# Mutating a minibinder against translation initiation factor 1A

Target, translation initiation factor 1A: MSRGHQTQEVRRVRTPRRGEIPGVVEQIMGHGKLKVRCADGHIRLGRIPGKMKKRIWIREGDVVLVKPWEFQSEEKADIVWRYTRTESNWLERKGYLKL

Starting minibinder: GEEEEEDEEYLDDLNLEELFELFDYLIKHMPGDFSRRDLRNIRRFRRILERMRRNDESELSDDEFDEFMRVIRRLFRRRAFRRGLRAWRRWVEQ

Predicted starting complex, target first:
Amino acid sequence: MSRGHQTQEVRRVRTPRRGEIPGVVEQIMGHGKLKVRCADGHIRLGRIPGKMKKRIWIREGDVVLVKPWEFQSEEKADIVWRYTRTESNWLERKGYLKL
Amino acid sequence: GEEEEEDEEYLDDLNLEELFELFDYLIKHMPGDFSRRDLRNIRRFRRILERMRRNDESELSDDEFDEFMRVIRRLFRRRAFRRGLRAWRRWVEQ
Repeated sequence: MSRGHQTQEVRRVRTPRRGEIPGVVEQIMGHGKLKVRCADGHIRLGRIPGKMKKRIWIREGDVVLVKPWEFQSEEKADIVWRYTRTESNWLERKGYLKL
Repeated sequence: GEEEEEDEEYLDDLNLEELFELFDYLIKHMPGDFSRRDLRNIRRFRRILERMRRNDESELSDDEFDEFMRVIRRLFRRRAFRRGLRAWRRWVEQ
């Protein structure tokens, strides 16, 4: 519901899209790589895209979205999103994460 | 040259945690090798990265990111920064 003449933007928490899997960062490997324990039970080596490496600090325990590669899909993925702690807590309370 | 290209590729591959550790190393071990301006920038961005490390999960704003990249590019042009990068790399890799 919008207020008067002022539109207040509601922060939206990104939900997983087709092909994306949530996971918890288990280990920071360096050089843009993460070990991610994914919701489907697989542990994957996640690649951080170049721009994200210089803009977002990803830590052990962060909840991320990964997109598994077509090749070695159970072992490798790209990182496509990193949730803040507030966002991941909200998703967990709402039952959108099965970690 | 080829050495500078390798140094640039290595720097481009560093994440924010590694950059924090690099800037911390430079401040502690080579402060006299930098101009007043460059050292001020290194210290400033170390503080920004430290706040992010301390459980501040927000990303850099557009303005912060743009300025950070400009500062990194300027620092990379300095011989002292490239020497520091190589020294830090050796220290980390042993």

All structures and binding outcomes here are computational predictions, and none has been measured.

## Asp13→Leu and Glu59→Tyr

The first candidate replaced two acidic binder residues. Asp13, in helix 1, lay against the target's His31 and formed a salt bridge with its Lys53. Glu59, in a loop, paired with target Arg55 and touched Ile56.

With these mutations, predicted affinity fell sharply, and no reliable bound arrangement emerged. Removing negative charges that faced positive ones was a likely cause, though either mutation could have dominated.

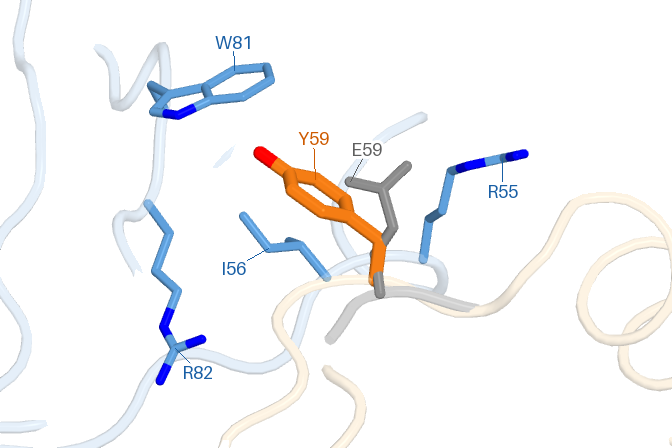
Glu59→Tyr, with the old side chain in gray, the new one in orange, and target Arg55, Ile56, Trp81 and Arg82 in blue. Here and below, any dashes link polar atoms that lie close in one sampled model; some don't hold up in repeat predictions, and the text doesn't count them.

## Asn55→Met

The binder's loop residue Asn55 only grazed the target's Arg59. Changing it to methionine made predicted binding much worse and left the binder's placement uncertain. So faint an original contact did not explain so large a loss.

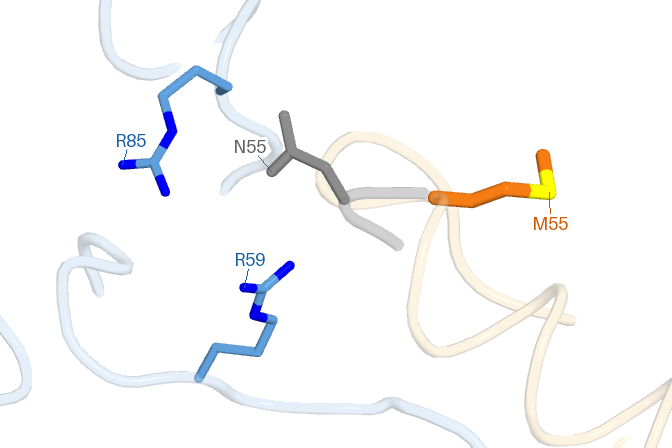
Asn55→Met overlaid on the parent's pose, near target Arg59 and Arg85.

## Glu57→Asp

In the same binder loop, Glu57 rested against target Thr84 and Arg85. It hydrogen-bonded to the backbone of Arg85 and, through its own backbone, to Arg82.

Relative to the parent sequence, the shorter aspartate was predicted to bind better, and it was carried forward. Asp57 kept only the Thr84 contact, but elsewhere binder Asp12 gained a backbone hydrogen bond to target Lys53, and binder Glu18 reached target Gly30 and His31. The benefit may have come from how the whole binder settled.

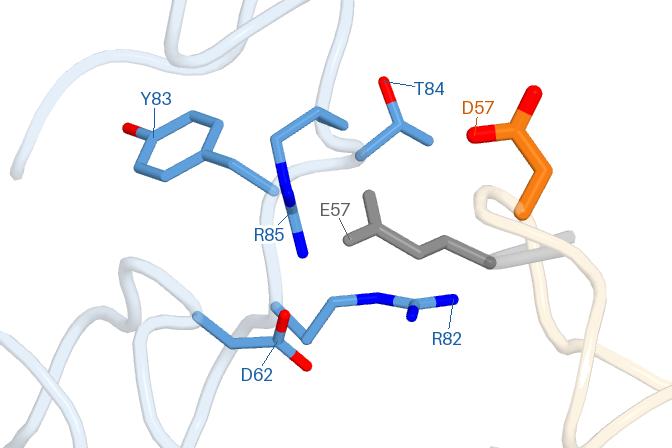
Glu57→Asp beside target Arg82, Tyr83, Thr84 and Arg85.

## Asp12→Glu and Met52→Phe

The backbone of binder Asp12 hydrogen-bonded to target Lys53 and Lys54. Met52, in the binder's helix 3, leaned on target Trp57 and made a backbone hydrogen bond to Arg59.

Following both mutations, the modelled complex was far less stable, with no dependable pose. A rigid phenyl ring may have fitted poorly beside Trp57, but the longer acid could also have been responsible.

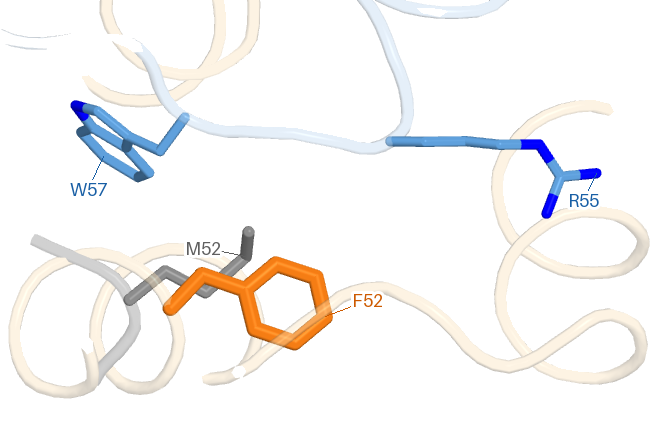
Met52→Phe beside target Arg55 and Trp57.

## Glu17→Pro and Ile72→Leu

Glu17, near the start of the binder's helix 2, touched target Trp57. Ile72, in its helix 4, had no consistent contact with the target.

This pair was an upgrade to predicted binding and joined the parent sequence. Pro17 still met Trp57, and Leu72 now reached target Lys54. Binder Asp56 gained a salt bridge to target Arg59, while binder Ser58 lost its hydrogen bond there. Proline is often tolerated in a helix's first turn and sits well against aromatic rings, and leucine's branching may have suited the lysine's hydrocarbon stem. Either could have helped.

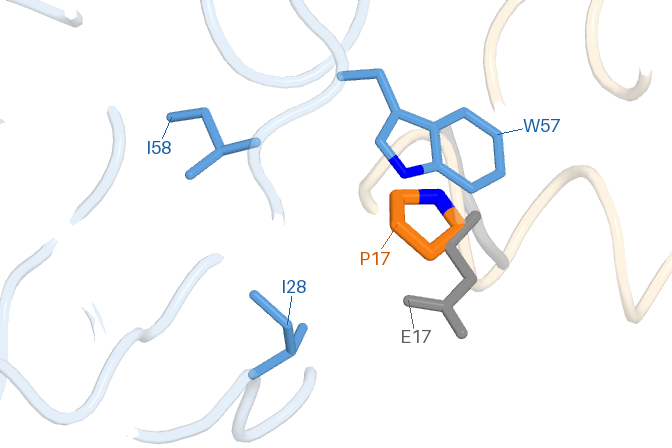
Glu17→Pro with target Ile28, Trp57 and Ile58.

## Leu16→Tyr

Leu16, in the binder's helix 2, nestled among target Lys54, Arg55, Ile56 and Trp57, with a backbone-to-backbone hydrogen bond to Lys53.

The computed verdict on tyrosine was much weaker binding, without a convincing bound structure. This single change suggested that the recess around leucine could not easily take a larger ring with a polar tip.

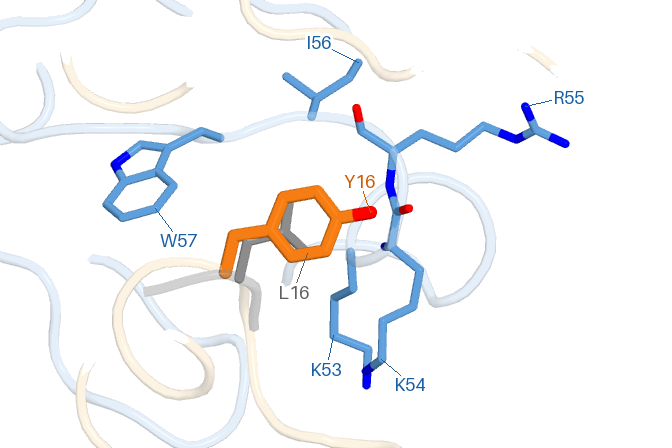
Leu16→Tyr amid the target stretch from Lys53 to Trp57.

## Tyr10→Trp, Asp13→Glu and Ser58→Gly

Binder Tyr10 and Asp13, both in helix 1, touched target His31, and Asp13 also bonded to Gly32 and Lys53. The binder's Ser58 used its backbone to hydrogen-bond to target Trp57 and Arg82.

With all three mutations, expected affinity fell. Trp10 stayed against His31, but Glu13 only brushed its neighbors, and Gly58 kept the Trp57 bond while losing Arg82. A looser hold at position 13 and a more flexible loop were both plausible causes.

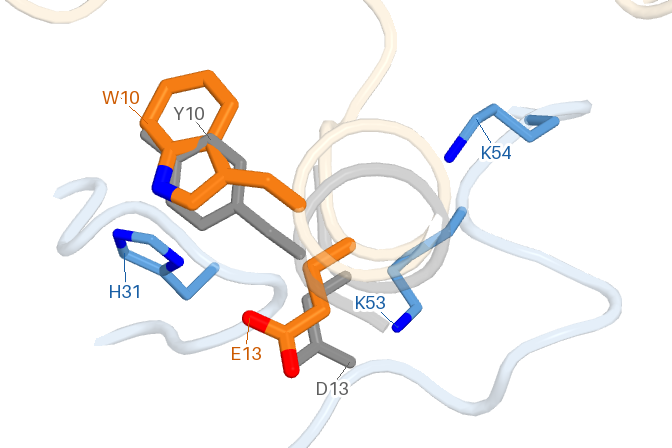
Asp13→Glu and Tyr10→Trp near target His31, Lys53 and Lys54.

## Tyr10→Trp and Asn15→Ile

Binder Tyr10, which lay against target His31, was changed again, this time with Asn15, a loop residue that scarcely reached target Ile28 and Lys53.

Compared with the parent sequence, this candidate was predicted to bind better, and both mutations were kept. Ile15 settled against Ile28 and Lys53, whereas Trp10 hardly touched His31. A nonpolar side chain meeting a nonpolar patch was an appealing explanation, although Ile15 was never tested alone.

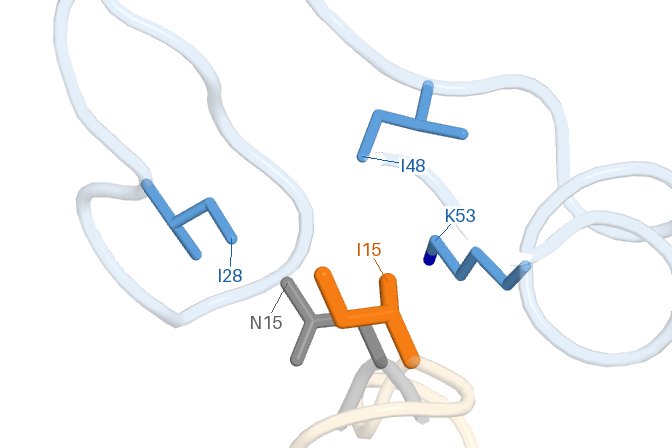
Asn15→Ile with target Ile28, Ile48 and Lys53.

## Leu19→Val, Asn55→Glu and Ser58→Gly

Leu19, in the binder's helix 2, touched target Lys54. In the loop, binder Asn55 made a backbone hydrogen bond to target Arg59, and binder Ser58 bonded to target Trp57, Arg59 and Arg82.

After these mutations, the modelled complex was about equally stable, so the parent sequence stayed. Val19 still met Lys54, now joined by binder Phe68, while Glu55 only grazed Arg59. Gly58 retained the backbone bonds to Trp57 and Arg82, suggesting that serine's side chain was dispensable in this setting.

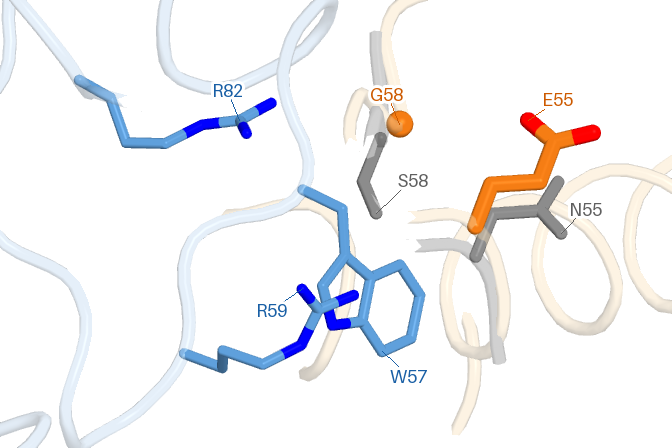
Ser58→Gly and Asn55→Glu near target Trp57, Arg59 and Arg82.

## Leu11→Tyr, Asp13→Tyr and Ser58→Val

Binder Leu11, in helix 1, offered a backbone hydrogen bond to target Lys54. Binder Asp13 engaged target His31, Gly32 and Lys53, and binder Ser58 linked target Trp57, Arg59 and Arg82.

The trio amounted to a downgrade in predicted binding. Tyr11 preserved its backbone bond, but Tyr13 kept only His31 and Val58 had no lasting target contact. Tyrosine could not supply the salt bridge, and branched valine may have distorted the loop.

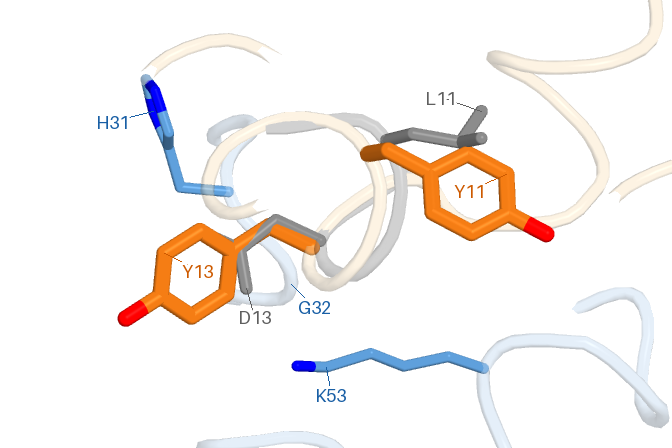
Asp13→Tyr and Leu11→Tyr beside target His31, Gly32 and Lys53.

## Asp13→Glu and Met52→Val

This candidate lengthened binder Asp13, the salt-bridge partner of target Lys53, and shortened binder Met52, which contacted target Trp57 and Arg59.

Predicted binding held about steady, and neither mutation was adopted. Glu13 reproduced aspartate's contacts, while Val52 largely withdrew from the target. Methionine's contact with Trp57 therefore seemed inessential, though opposing effects could have cancelled.

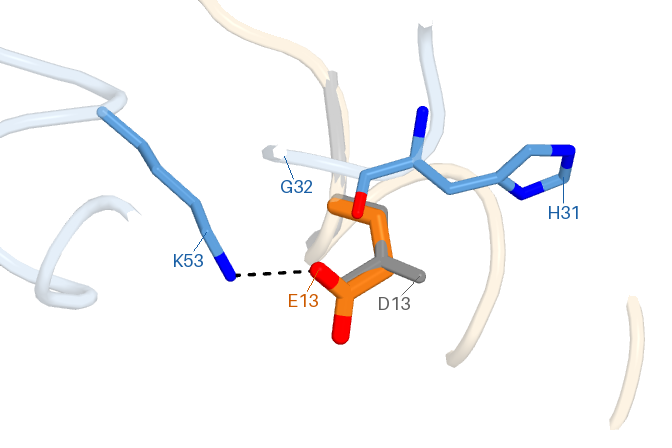
Asp13→Glu with target His31, Gly32 and Lys53.

## Pro17→Phe and Leu60→Gly

Binder Pro17 sat against target Trp57. The binder's loop residue Leu60 held target Arg55 through both packing and backbone hydrogen bonds.

With these mutations, computed affinity dropped steeply. Phe17 kept Trp57 and added target Ile28, but Gly60 almost let go of Arg55. Leucine's side chain may have been holding its backbone in a bonding position, although a cost from replacing proline could not be excluded.

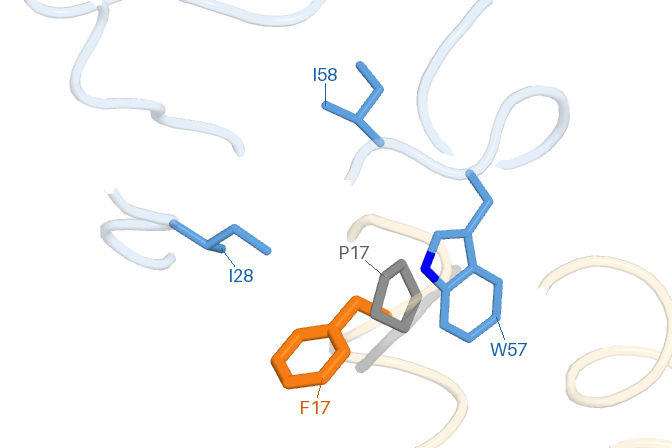
Pro17→Phe beside target Ile28, Trp57 and Ile58.

## Asp13→Glu

Binder Asp13, with its contacts to target His31, Gly32 and Lys53, was now mutated alone.

Glutamate made the binder's predicted binding worse. The Gly32 backbone bond and Lys53 salt bridge survived, but position 13 no longer rested on His31, and binder Ile15 lost target Ile28. Since the charge was unchanged, length apparently mattered. The earlier neutral pairing with Val52 hinted that valine had offset this cost.

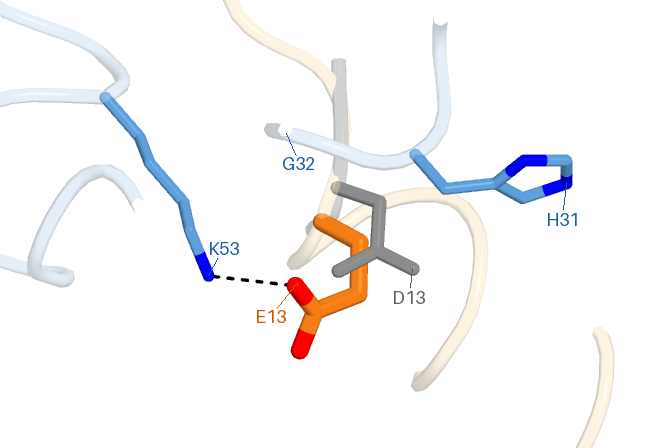
Asp13→Glu next to target His31, Gly32 and Lys53.

## Leu11→Glu and Ser58→Asp

Acids replaced binder Leu11, whose backbone bonded to target Lys54, and binder Ser58, which contacted target Trp57, Arg59 and Arg82.

Against the parent sequence, this candidate was expected to bind worse. Glu11 only skimmed Lys54, and Asp58 made no persistent contact, even though binder Asp56 gained salt bridges to Arg59 and Arg82. Attraction to a basic surface apparently did not repay the lost backbone bonds.

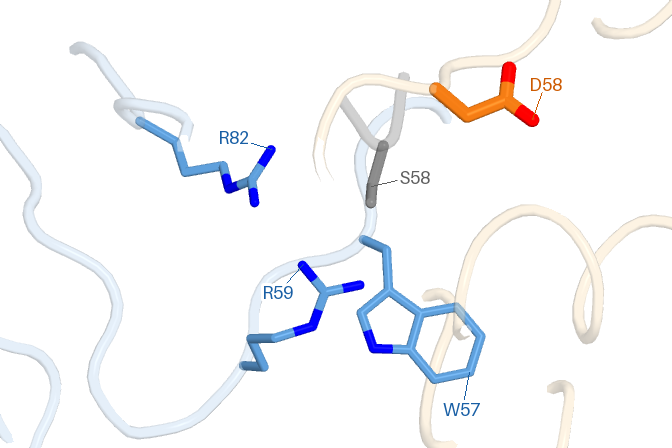
Ser58→Asp near target Trp57, Arg59 and Arg82.

## Met52→Trp, Asp56→Glu and Glu59→Leu

Binder Met52 contacted target Trp57 and Arg59, and binder Asp56 hydrogen-bonded to target Arg85 and Thr86. Binder Glu59 paired with target Arg55 and touched Ile56.

Following the three mutations, the predicted complex was much less stable. Trp52 added contact with Arg55, and Glu56 formed a salt bridge with Arg85 but lost Thr86. Leu59 hardly reached Arg55, and binder Leu16 lost its contact there too. Disruption around Arg55 may have outweighed the gains.

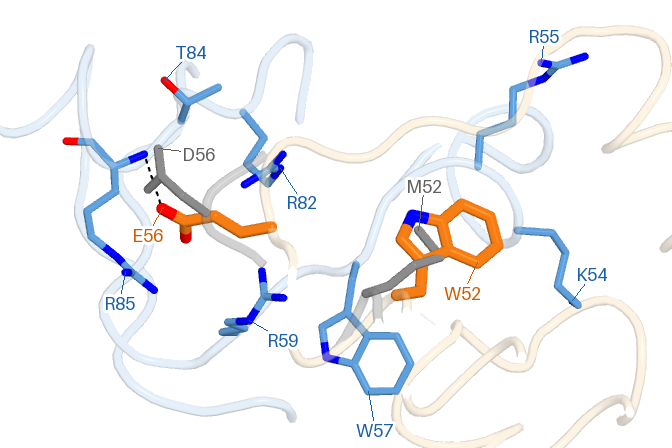
Asp56→Glu and Met52→Trp among target residues including Arg55, Trp57, Arg82 and Arg85.

## Asp12→Asn

Binder Asp12 hydrogen-bonded to target Lys54 through its backbone. Asparagine was a roughly neutral mutation for predicted binding, and the parent sequence was retained. Asn12 made the same bond, probably because that interaction needed no side-chain charge.

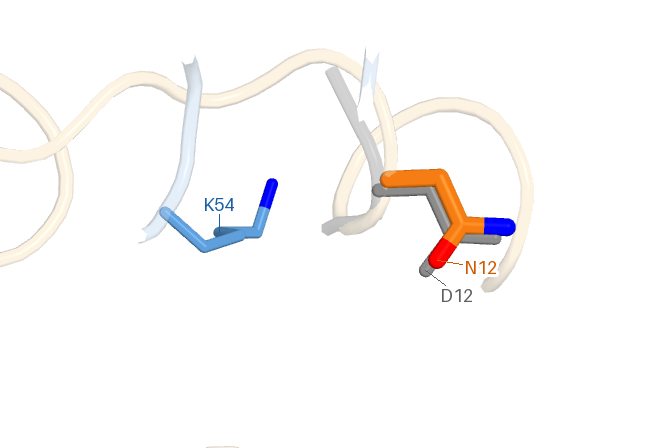
Asp12→Asn beside target Lys54.

## Asp12→Asn, Met52→Val and Asn55→Glu

The same change beside target Lys54 was combined with mutations at binder Met52 and Asn55. Both had backbone bonds to target Arg59, and Met52 also touched Trp57.

The verdict was improved predicted binding, and this candidate became the parent sequence. Asn12 kept its bond, Val52 and Glu55 made only glancing contact, and binder Asp57 gained a backbone hydrogen bond to target Arg82. Each mutation had appeared in a neutral candidate, and the contacts did not clearly explain their joint benefit.

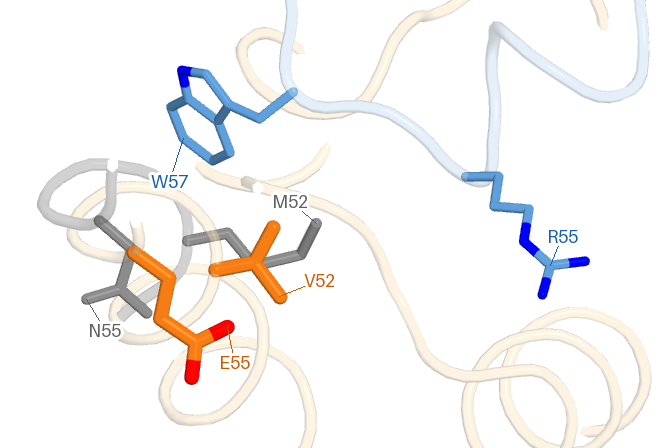
Met52→Val and Asn55→Glu near target Arg55 and Trp57.

## Leu60→Asp and Leu72→Trp

Binder Leu60 lay along target Arg55 and bonded to it through the backbone, while binder Leu72 touched target Lys54.

With both leucines replaced, predicted affinity plunged, and the binder could not be placed reliably. Aspartate may have removed useful nonpolar packing, or tryptophan may have crowded Lys54.

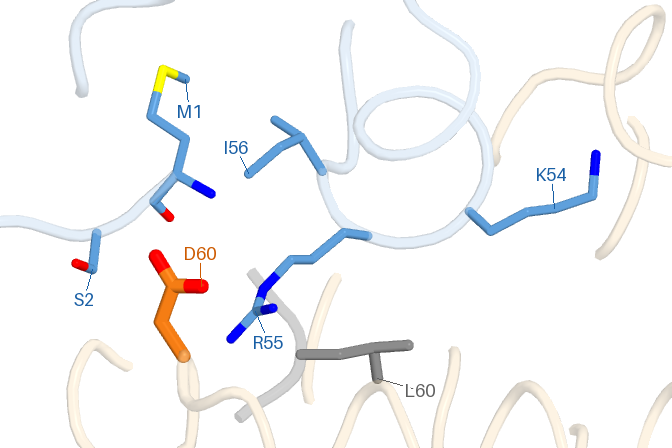
Leu60→Asp overlaid on the parent's pose, near target Lys54, Arg55 and Ile56.

## The resulting design and the target's preferences

The best design carried Tyr10→Trp, Asp12→Asn, Asn15→Ile, Glu17→Pro, Met52→Val, Asn55→Glu, Glu57→Asp and Ile72→Leu. It was predicted to bind far better than the starting design, with a confidently modelled interface.

Final sequence: GEEEEEDEEWLNDLILPELFELFDYLIKHMPGDFSRRDLRNIRRFRRILERVRREDDSELSDDEFDEFMRVLRRLFRRRAFRRGLRAWRRWVEQ

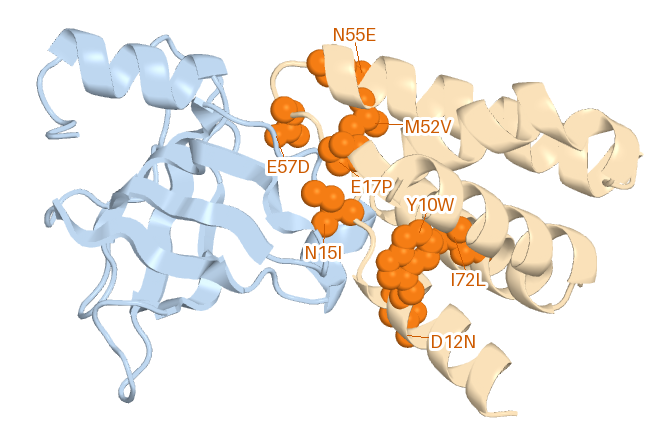
The final complex, with the target in pale blue, the binder in pale orange and the mutated side chains as orange spheres.

The predictions favored a binder that surrounded the target's Lys53 to Trp57 stretch with nonpolar side chains. Binder Leu16 sat at the center, with Ile15 against target Ile28 and Lys53. Binder Pro17 and Phe20 met target Trp57, while binder Leu19, Phe65, Met69 and Leu72 lined target Lys54, and binder Leu60 covered target Arg55.

Around that core, they favored well-placed acids: a short aspartate at binder position 13 for target Lys53, and binder Glu59 and Asp62 for target Arg55. Backbone hydrogen bonds tied binder positions 11 to 14 and 57, 58 and 60 to the target, and a small residue such as serine suited position 58.

The predictions argued most directly against tyrosine at binder position 16, methionine at 55 and, less strongly, glutamate at 13. On the weaker evidence of combined mutations, they also discouraged aromatics at 52, valine or aspartate at 58, removing the acids at 13 and 59, and giving up Leu60.